# Design review: a minibinder against transthyretin-like protein 5

Target, transthyretin-like protein 5 from Rhabditida (possibly one domain of it): MIRSFFLFFALFGGALTLGLGRTQSAGARGILKCDGKPMSGVLVKLYDDDRGLDRDDLMAKGKTDRDGHFSLEGHTSEFSTIDPKVNIYHDCHDELKPCQRKLSIMLPDSYVSSGREPKKIYDIGVLELSGKFKGEVRDCLHRV

Starting binder, 67 residues in three helices: NEYEERKLLVQYARKLMEAIVYKVENGGKISKKELKFFLKLMKSFFKDDEEDYKDFLKELKELLKNQ

Folding the sequences together gives this model.
């Protein structure tokens, strides 16, 4: 005997995915220097910058290698188009303070891809961290 | 030398900050004695920069909101 409530759930099966968000991905790469010298071990995080009620979502994190290189990519599920940004937490000209300088760089919208893998990686290029950047802030706990 | 000793103290302070964040985010509590020691240490780095210390305290208060 086939039960009628199973037929109702079968017709609503698409709604049971509960996926109001869609999987989106982004990635960024770059080279970090202080006074022309590569900075290794610099913490870099890729976020979805949430302008709404939700906190920013961490998509990826890593540290620069011996040559100052980083490459990050990640994905998250969000209803609207994500706003990827890269946060860089560094000590260039600031080594005697435990709280770090935080620089944030927004990725262009064209670097957002459908699915888990970004179709192209945003190349920030070579960043010389000795100067001051507009909007940089001091960050202690690295929670965003 | 004195510069290298200060850098080691900075590294120690950072590891302590990481441990505190990890503990609190995983449901742990920070005792008054631990907090007092941590604040004394952190304040020593902000001797002439009260604005940065105030910003640090804002971050810390937000972390400890539910303690």
């Amino acid at each position: 005997m086939i039960r009628s409530f199973f037929l109702f759930f079968a017709l609503f099966g698409g709604a049971l995915t509960l996926g109001l968000g869609r999987t989106q991905s982004a990635g960024a790469r770059g080279i970090l220097k202080c006074d022309g010298k590569p900075m290794s071990g610099v913490l870099v995080k890729l976020y979805d910058d949430d302008r709404g009620l939700d906190r920013d979502d961490l998509m990826a994190k890593g540290k620069t290698d011996r040559d100052g290189h980083f490459s990050l990519e990640g994905h998250t599920s969000e209803f609207s188009t994500i706003d990827p940004k890269v946060n860089i937490y560094h000590d260039c000209h600031d080594e005697l303070k435990p709280c770090q300088r935080k620089l944030s760089i927004m990725l262009p919208d064209s670097y957002v891809s459908s699915g888990r893998e970004p179709k192209k990686i945003y190349d920030i290029g070579v960043l010389e961290l000795s100067g001051k950047f507009k909007g940089e802030v001091r960050d202690c706990l690295h929670r965003v | 030398n004195e510069y290298e000793e200060r850098k080691l103290l900075v590294q120690y302070a950072r590891k302590l900050m990481e441990a505190i964040v990890y503990k609190v985010e995983n449901g742990g509590k920070i005792s008054k004695k631990e907090l007092k020691f941590f604040l004394k240490l952190m304040k020593s780095f902000f001797k002439d920069d009260e604005e940065d210390y105030k910003d640090f305290l804002k971050e810390l208060k937000e972390l400890l909101k539910n303690q």

The site consisted mainly of two target segments, Asp91 to Gln100 and Arg138 to Arg143. Binder helix 1 ran across both, helix 2 rested on target Pro98, and helix 3 followed the second segment. Target Leu96, Pro98, Cys140 and Leu141 offered nonpolar surface amid charged side chains and exposed loop backbone.

All structures and all shifts in binding described here came from computation, with no experimental check. Each variant carried replacements in the binder and was compared with the incumbent, the best design up to that point.

## Helix 1 and helix 3 across the site

The pair p.Arg14Asn and p.Glu62His was predicted to be damaging. Binder Arg14 had formed a salt bridge with target Asp91 and hydrogen bonds to the backbone of Lys97 and Pro98. Asn14 bonded to the target Cys99 backbone instead, while binder His62 reached target Asp54. The new bonds may not have repaid the losses, but the replacements were not tested separately.

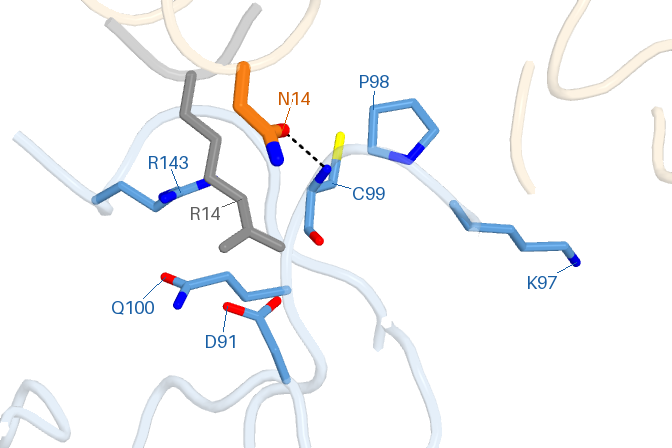
Binder p.Arg14Asn, with the old side chain in gray, the new one in orange, and target residues including Asp91, Pro98 and Cys99 in blue. Here and below, any dashes link polar atoms that lie close in one sampled model; the text follows the consensus of the predictions, so the two can differ.

With p.Met17Arg, the modelled interface deteriorated sharply. Binder Met17 had lain against target Pro98, Cys140 and Leu141. Arginine kept the Leu141 contact and bonded to the backbone of the other two, while binder Lys7 lost its salt bridge to target Glu95. A charged group was probably costly on this nonpolar patch.

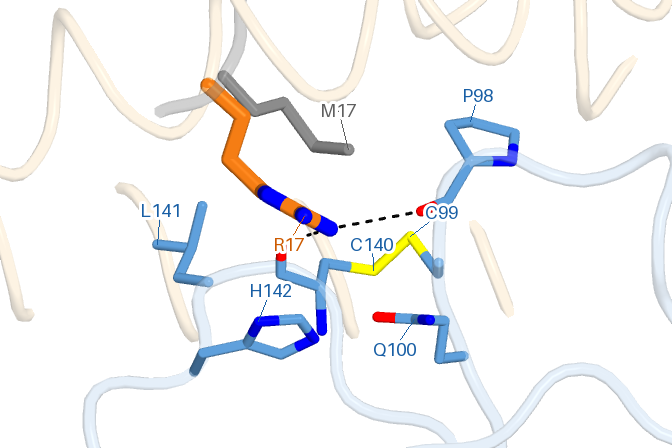
Binder p.Met17Arg beside target Pro98, Cys140 and Leu141.

The predicted effect of p.Leu60Pro was strongly negative. Binder Leu60 had only grazed target Leu141, yet the variant could not be placed reliably on the target. Proline lacks a backbone amide hydrogen and likely disrupted helix 3.

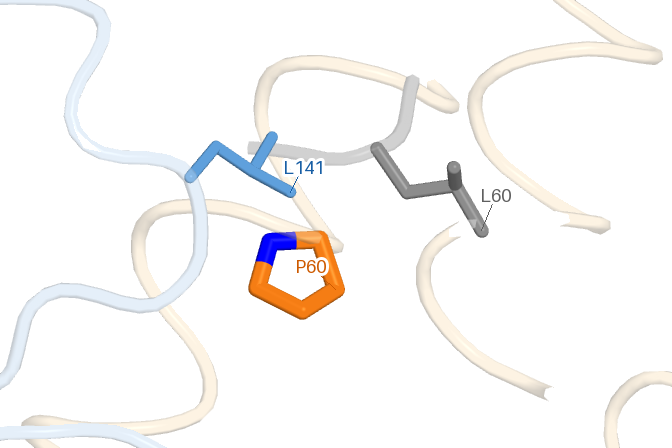
Binder p.Leu60Pro near target Leu141.

## Around target Pro98

Together, p.Arg14Asp and p.Phe45Leu were predicted to be advantageous, and both were carried forward. Binder Asp14 gave up arginine's salt bridge and backbone bonds, but hydrogen-bonded to target Gln100 and the Cys99 backbone, despite the like charge of target Asp91 nearby. Binder Leu45 stayed on target Pro98, and neighbouring Phe46 gained contact with target Pro98 and Arg138, as binder Val10 and Met17 left the proline. This variant could not assign the benefit to either replacement.

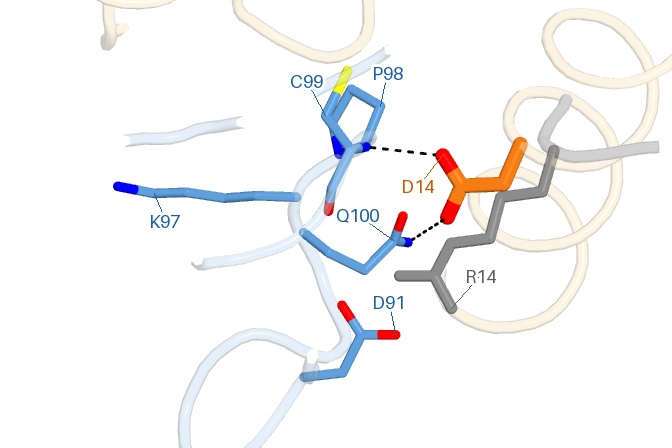
Binder p.Arg14Asp with target Asp91, Pro98, Cys99 and Gln100.

## The acidic residues of helix 3

Combining p.Asp52Trp with p.Glu59Ile was predicted to be severely damaging. Binder Asp52 had paired with target Lys97 and Arg138, and binder Glu59 had bonded to the backbone of target Cys140 and Leu141. No dependable binding arrangement emerged, plausibly because the hydrophobic side chains could not reproduce these polar links.

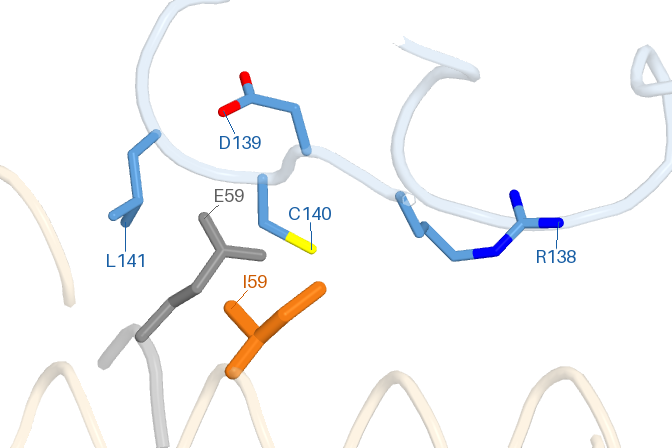
Binder p.Glu59Ile alongside target Arg138 to Leu141.

## Along helix 1

The variant with p.Asp14Leu and p.Val21Leu had a strongly negative predicted effect. Leucine could not make the side-chain hydrogen bonds of binder Asp14, and position 21 grew larger where it had touched target Leu141. The modelled placement was too uncertain to describe new contacts.

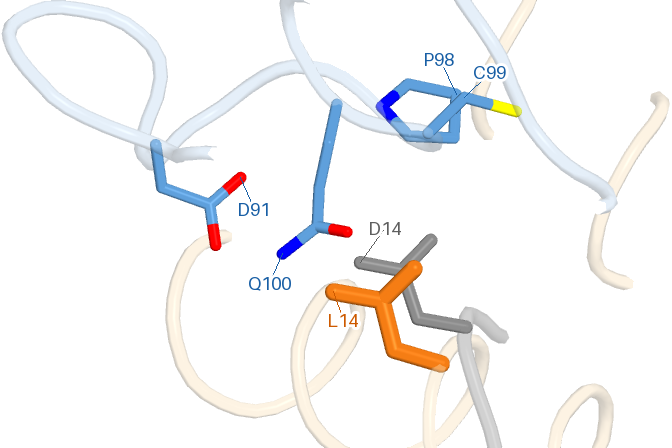
Binder p.Asp14Leu with target Asp91, Pro98, Cys99 and Gln100.

The replacement p.Glu4Gly was predicted to be tolerated, with essentially no change, and was not retained. Neither residue made steady contact with the target, consistent with a position outside the interface.

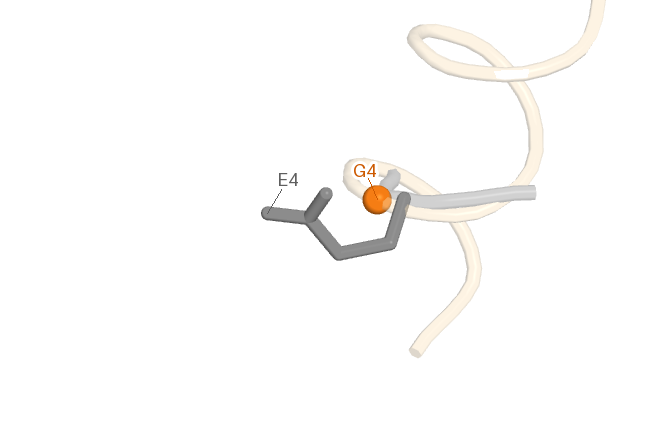
Binder p.Glu4Gly, with no target residue close enough to draw.

For p.Met17Lys, the predicted effect was negative. Lysine preserved methionine's contacts with target Cys140 and Leu141 and added hydrogen bonds to Gln100 and the Cys140 backbone. However, the salt bridges from binder Glu25 to target Arg143 and from binder Asp52 to target Lys97 disappeared. As with arginine, new hydrogen bonds apparently did not compensate for a positive charge here.

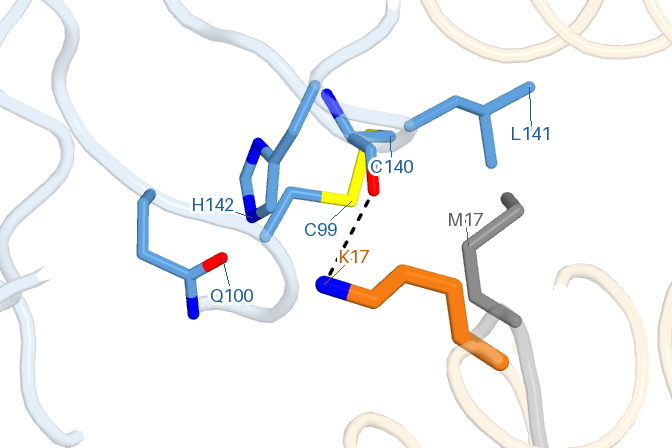
Binder p.Met17Lys near target Gln100, Cys140 and Leu141.

On its own, p.Asp14Leu made the modelled interface deteriorate markedly. Leucine touched target Pro98 and Gln100 but lost the hydrogen bonds to Cys99 and Gln100, and binder Asp52 again parted from target Lys97. Removing the like charge near target Asp91 seemed to count for less than losing aspartate's polar contacts.

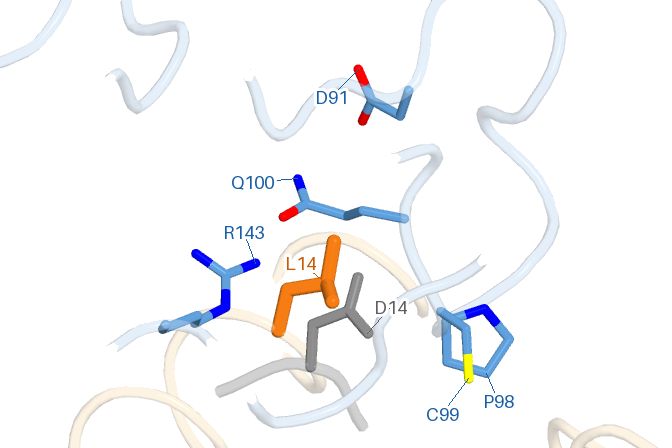
Binder p.Asp14Leu among target Asp91, Pro98, Gln100 and Arg143.

## Target Cys99 and the basic side chains

Pairing p.Asp14Met with p.Asp52Tyr was predicted to be damaging. Binder Met14 lay against target Pro98 and Cys99 without hydrogen bonding, and binder Tyr52 leaned on target Arg138 without aspartate's salt bridges. Binder Asp49 also lost its pairing with target Lys97. Either replacement could have contributed.

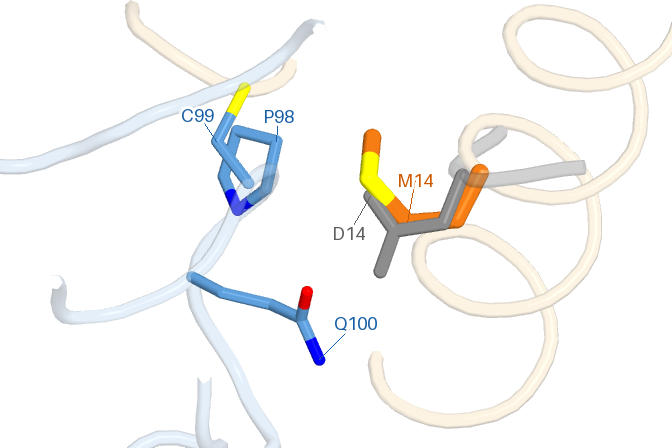
Binder p.Asp14Met beside target Pro98, Cys99 and Gln100.

The modelled interface deteriorated with p.Leu63Glu. Binder Leu63 had rested against target Leu141 and Arg143. Glutamate still touched the former and made a salt bridge with the latter, while binder Asp14 lost its bond to target Gln100. The ion pair was perhaps worth less than nonpolar cover for target Leu141.

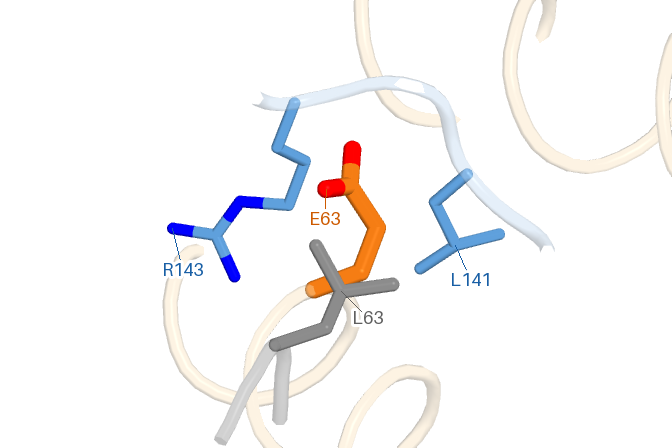
Binder p.Leu63Glu with target Leu141 and Arg143.

Taken alone, p.Asp52Tyr had a negative predicted effect. The salt bridges to target Lys97 and Arg138 gave way to a glancing contact with Arg138, suggesting that an aromatic ring could not stand in for the charge.

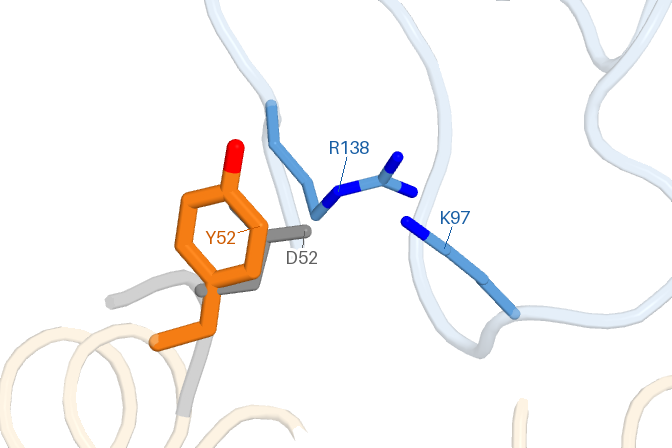
Binder p.Asp52Tyr near target Lys97 and Arg138.

A variant carrying p.Arg6Glu and p.Asp52Thr was predicted to be damaging. Binder Glu6 stayed against target Leu96 but lacked arginine's bond to its backbone. Binder Thr52 lost the salt bridges and scarcely reached target Arg138. The costs of the two replacements could not be separated.

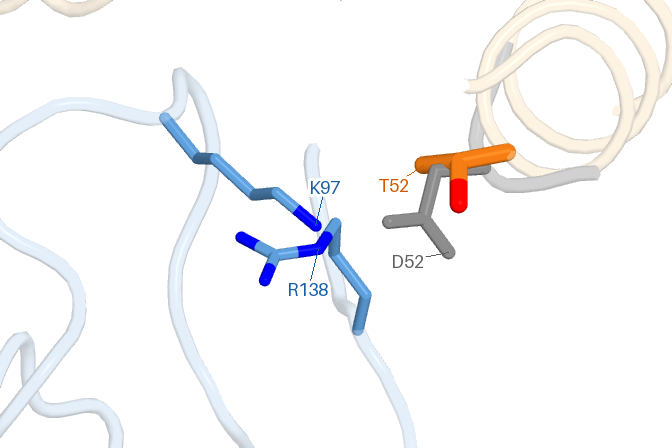
Binder p.Asp52Thr near target Lys97 and Arg138.

## Beside target Asp139 and Asp91

With p.Glu59Gln the modelled interface improved, and this variant became the incumbent. Binder Glu59 had sat close to the like charge of target Asp139. Glutamine kept the bond to the target Cys140 backbone and exchanged the Leu141 backbone bond for one to Arg138. The neutral amide, which can both donate and accept hydrogen bonds, probably relieved repulsion while still suiting the exposed backbone.

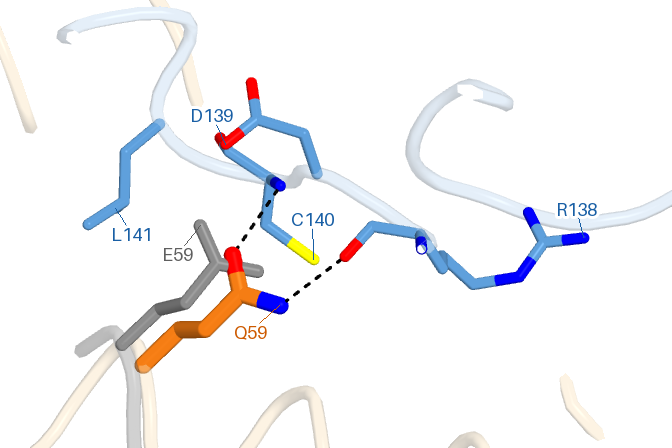
Binder p.Glu59Gln alongside target Arg138, Asp139, Cys140 and Leu141.

The combination of p.Asp14Arg and p.Glu51Asp was predicted to be highly damaging. Binder Arg14 regained its salt bridge to target Asp91 and its backbone bonds to Lys97 and Pro98, but lost the Cys99 bond and the packing against Pro98. Binder position 51 had no steady target contact before or after. Position 14 was thus the likelier cause, although the contacts did not explain so large a decline.

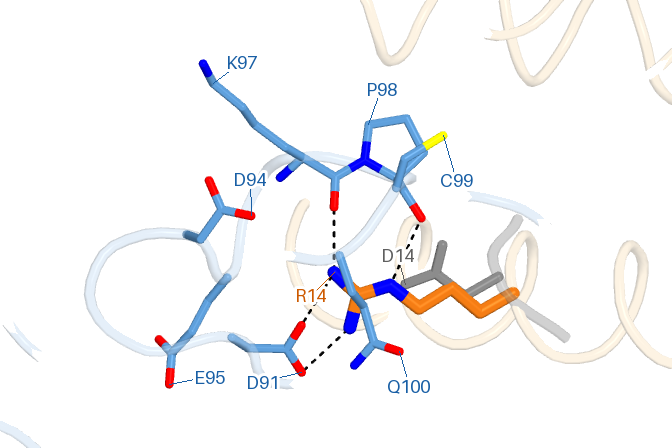
Binder p.Asp14Arg with target Asp91, Lys97, Pro98 and Cys99.

## Target Lys97 and Pro98

The predicted effect of p.Asp52Leu was negative. Leucine lay against target Lys97 but could not pair with its charge or that of Arg138. As with tyrosine and threonine, the missing carboxylate was the likely cost.

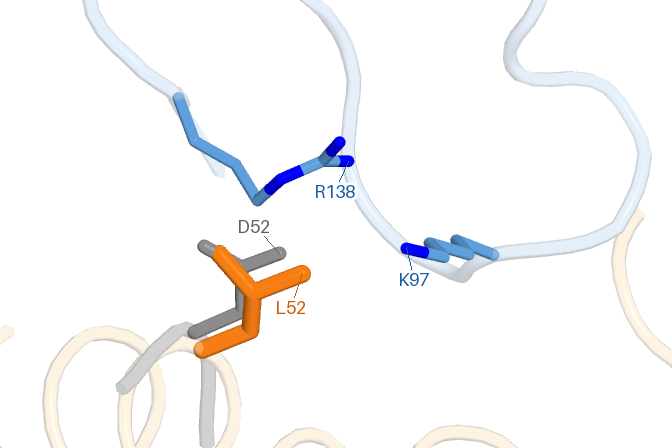
Binder p.Asp52Leu beside target Lys97 and Arg138.

The replacement p.Phe46Tyr was predicted to be advantageous and was kept. The ring remained on target Pro98, and the added hydroxyl allowed a hydrogen bond to that residue's backbone. The gain probably came from adding a polar link without sacrificing packing.

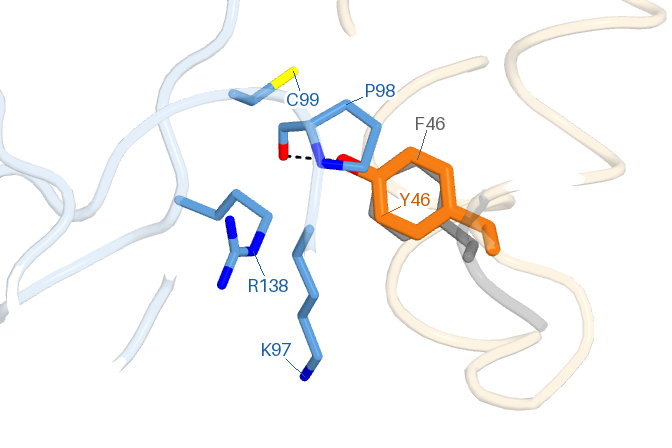
Binder p.Phe46Tyr with target Lys97, Pro98, Cys99 and Arg138.

## The whole interface

The best design combined p.Arg14Asp, p.Phe45Leu, p.Phe46Tyr and p.Glu59Gln. Its interface was modelled with confidence and was predicted to be far better than the starting one.

Final binder: NEYEERKLLVQYADKLMEAIVYKVENGGKISKKELKFFLKLMKSLYKDDEEDYKDFLKQLKELLKNQ

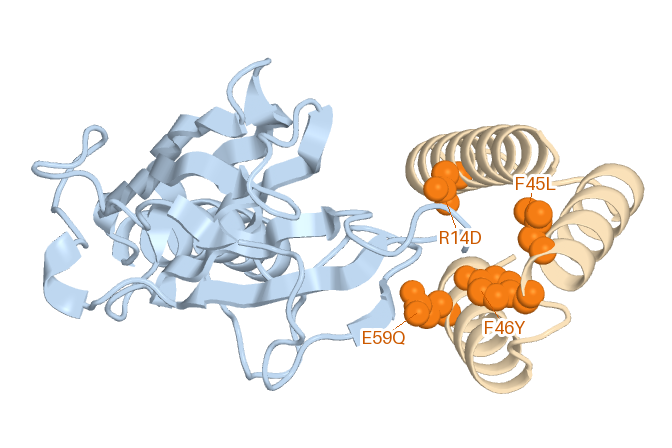
The final complex, with the target in pale blue, the binder in pale orange, and side chains that differ from the start as orange spheres.

The predictions favored a nonpolar centre edged with well-placed polar groups. Binder Val10, Met42, Leu45 and Tyr46 covered target Pro98, with the tyrosine also bonding to its backbone. Binder Met17, Val21, Phe56 and Leu63 covered target Cys140 and Leu141. The preferred polar residues were aspartate at 14, facing target Cys99 and Gln100, aspartate at 52, between target Lys97 and Arg138, and neutral glutamine at 59, near target Asp139. Binder Lys7, Glu25 and Asp49 supplied further salt bridges, though these positions were never varied.

The predictions argued against positive charge at 17, negative charge at 59 or 63, uncharged residues at 52, leucine and probably arginine at 14, and proline within helix 3. A new hydrogen bond or salt bridge was not favored when it meant putting a charge in place of a nonpolar side chain at the interface.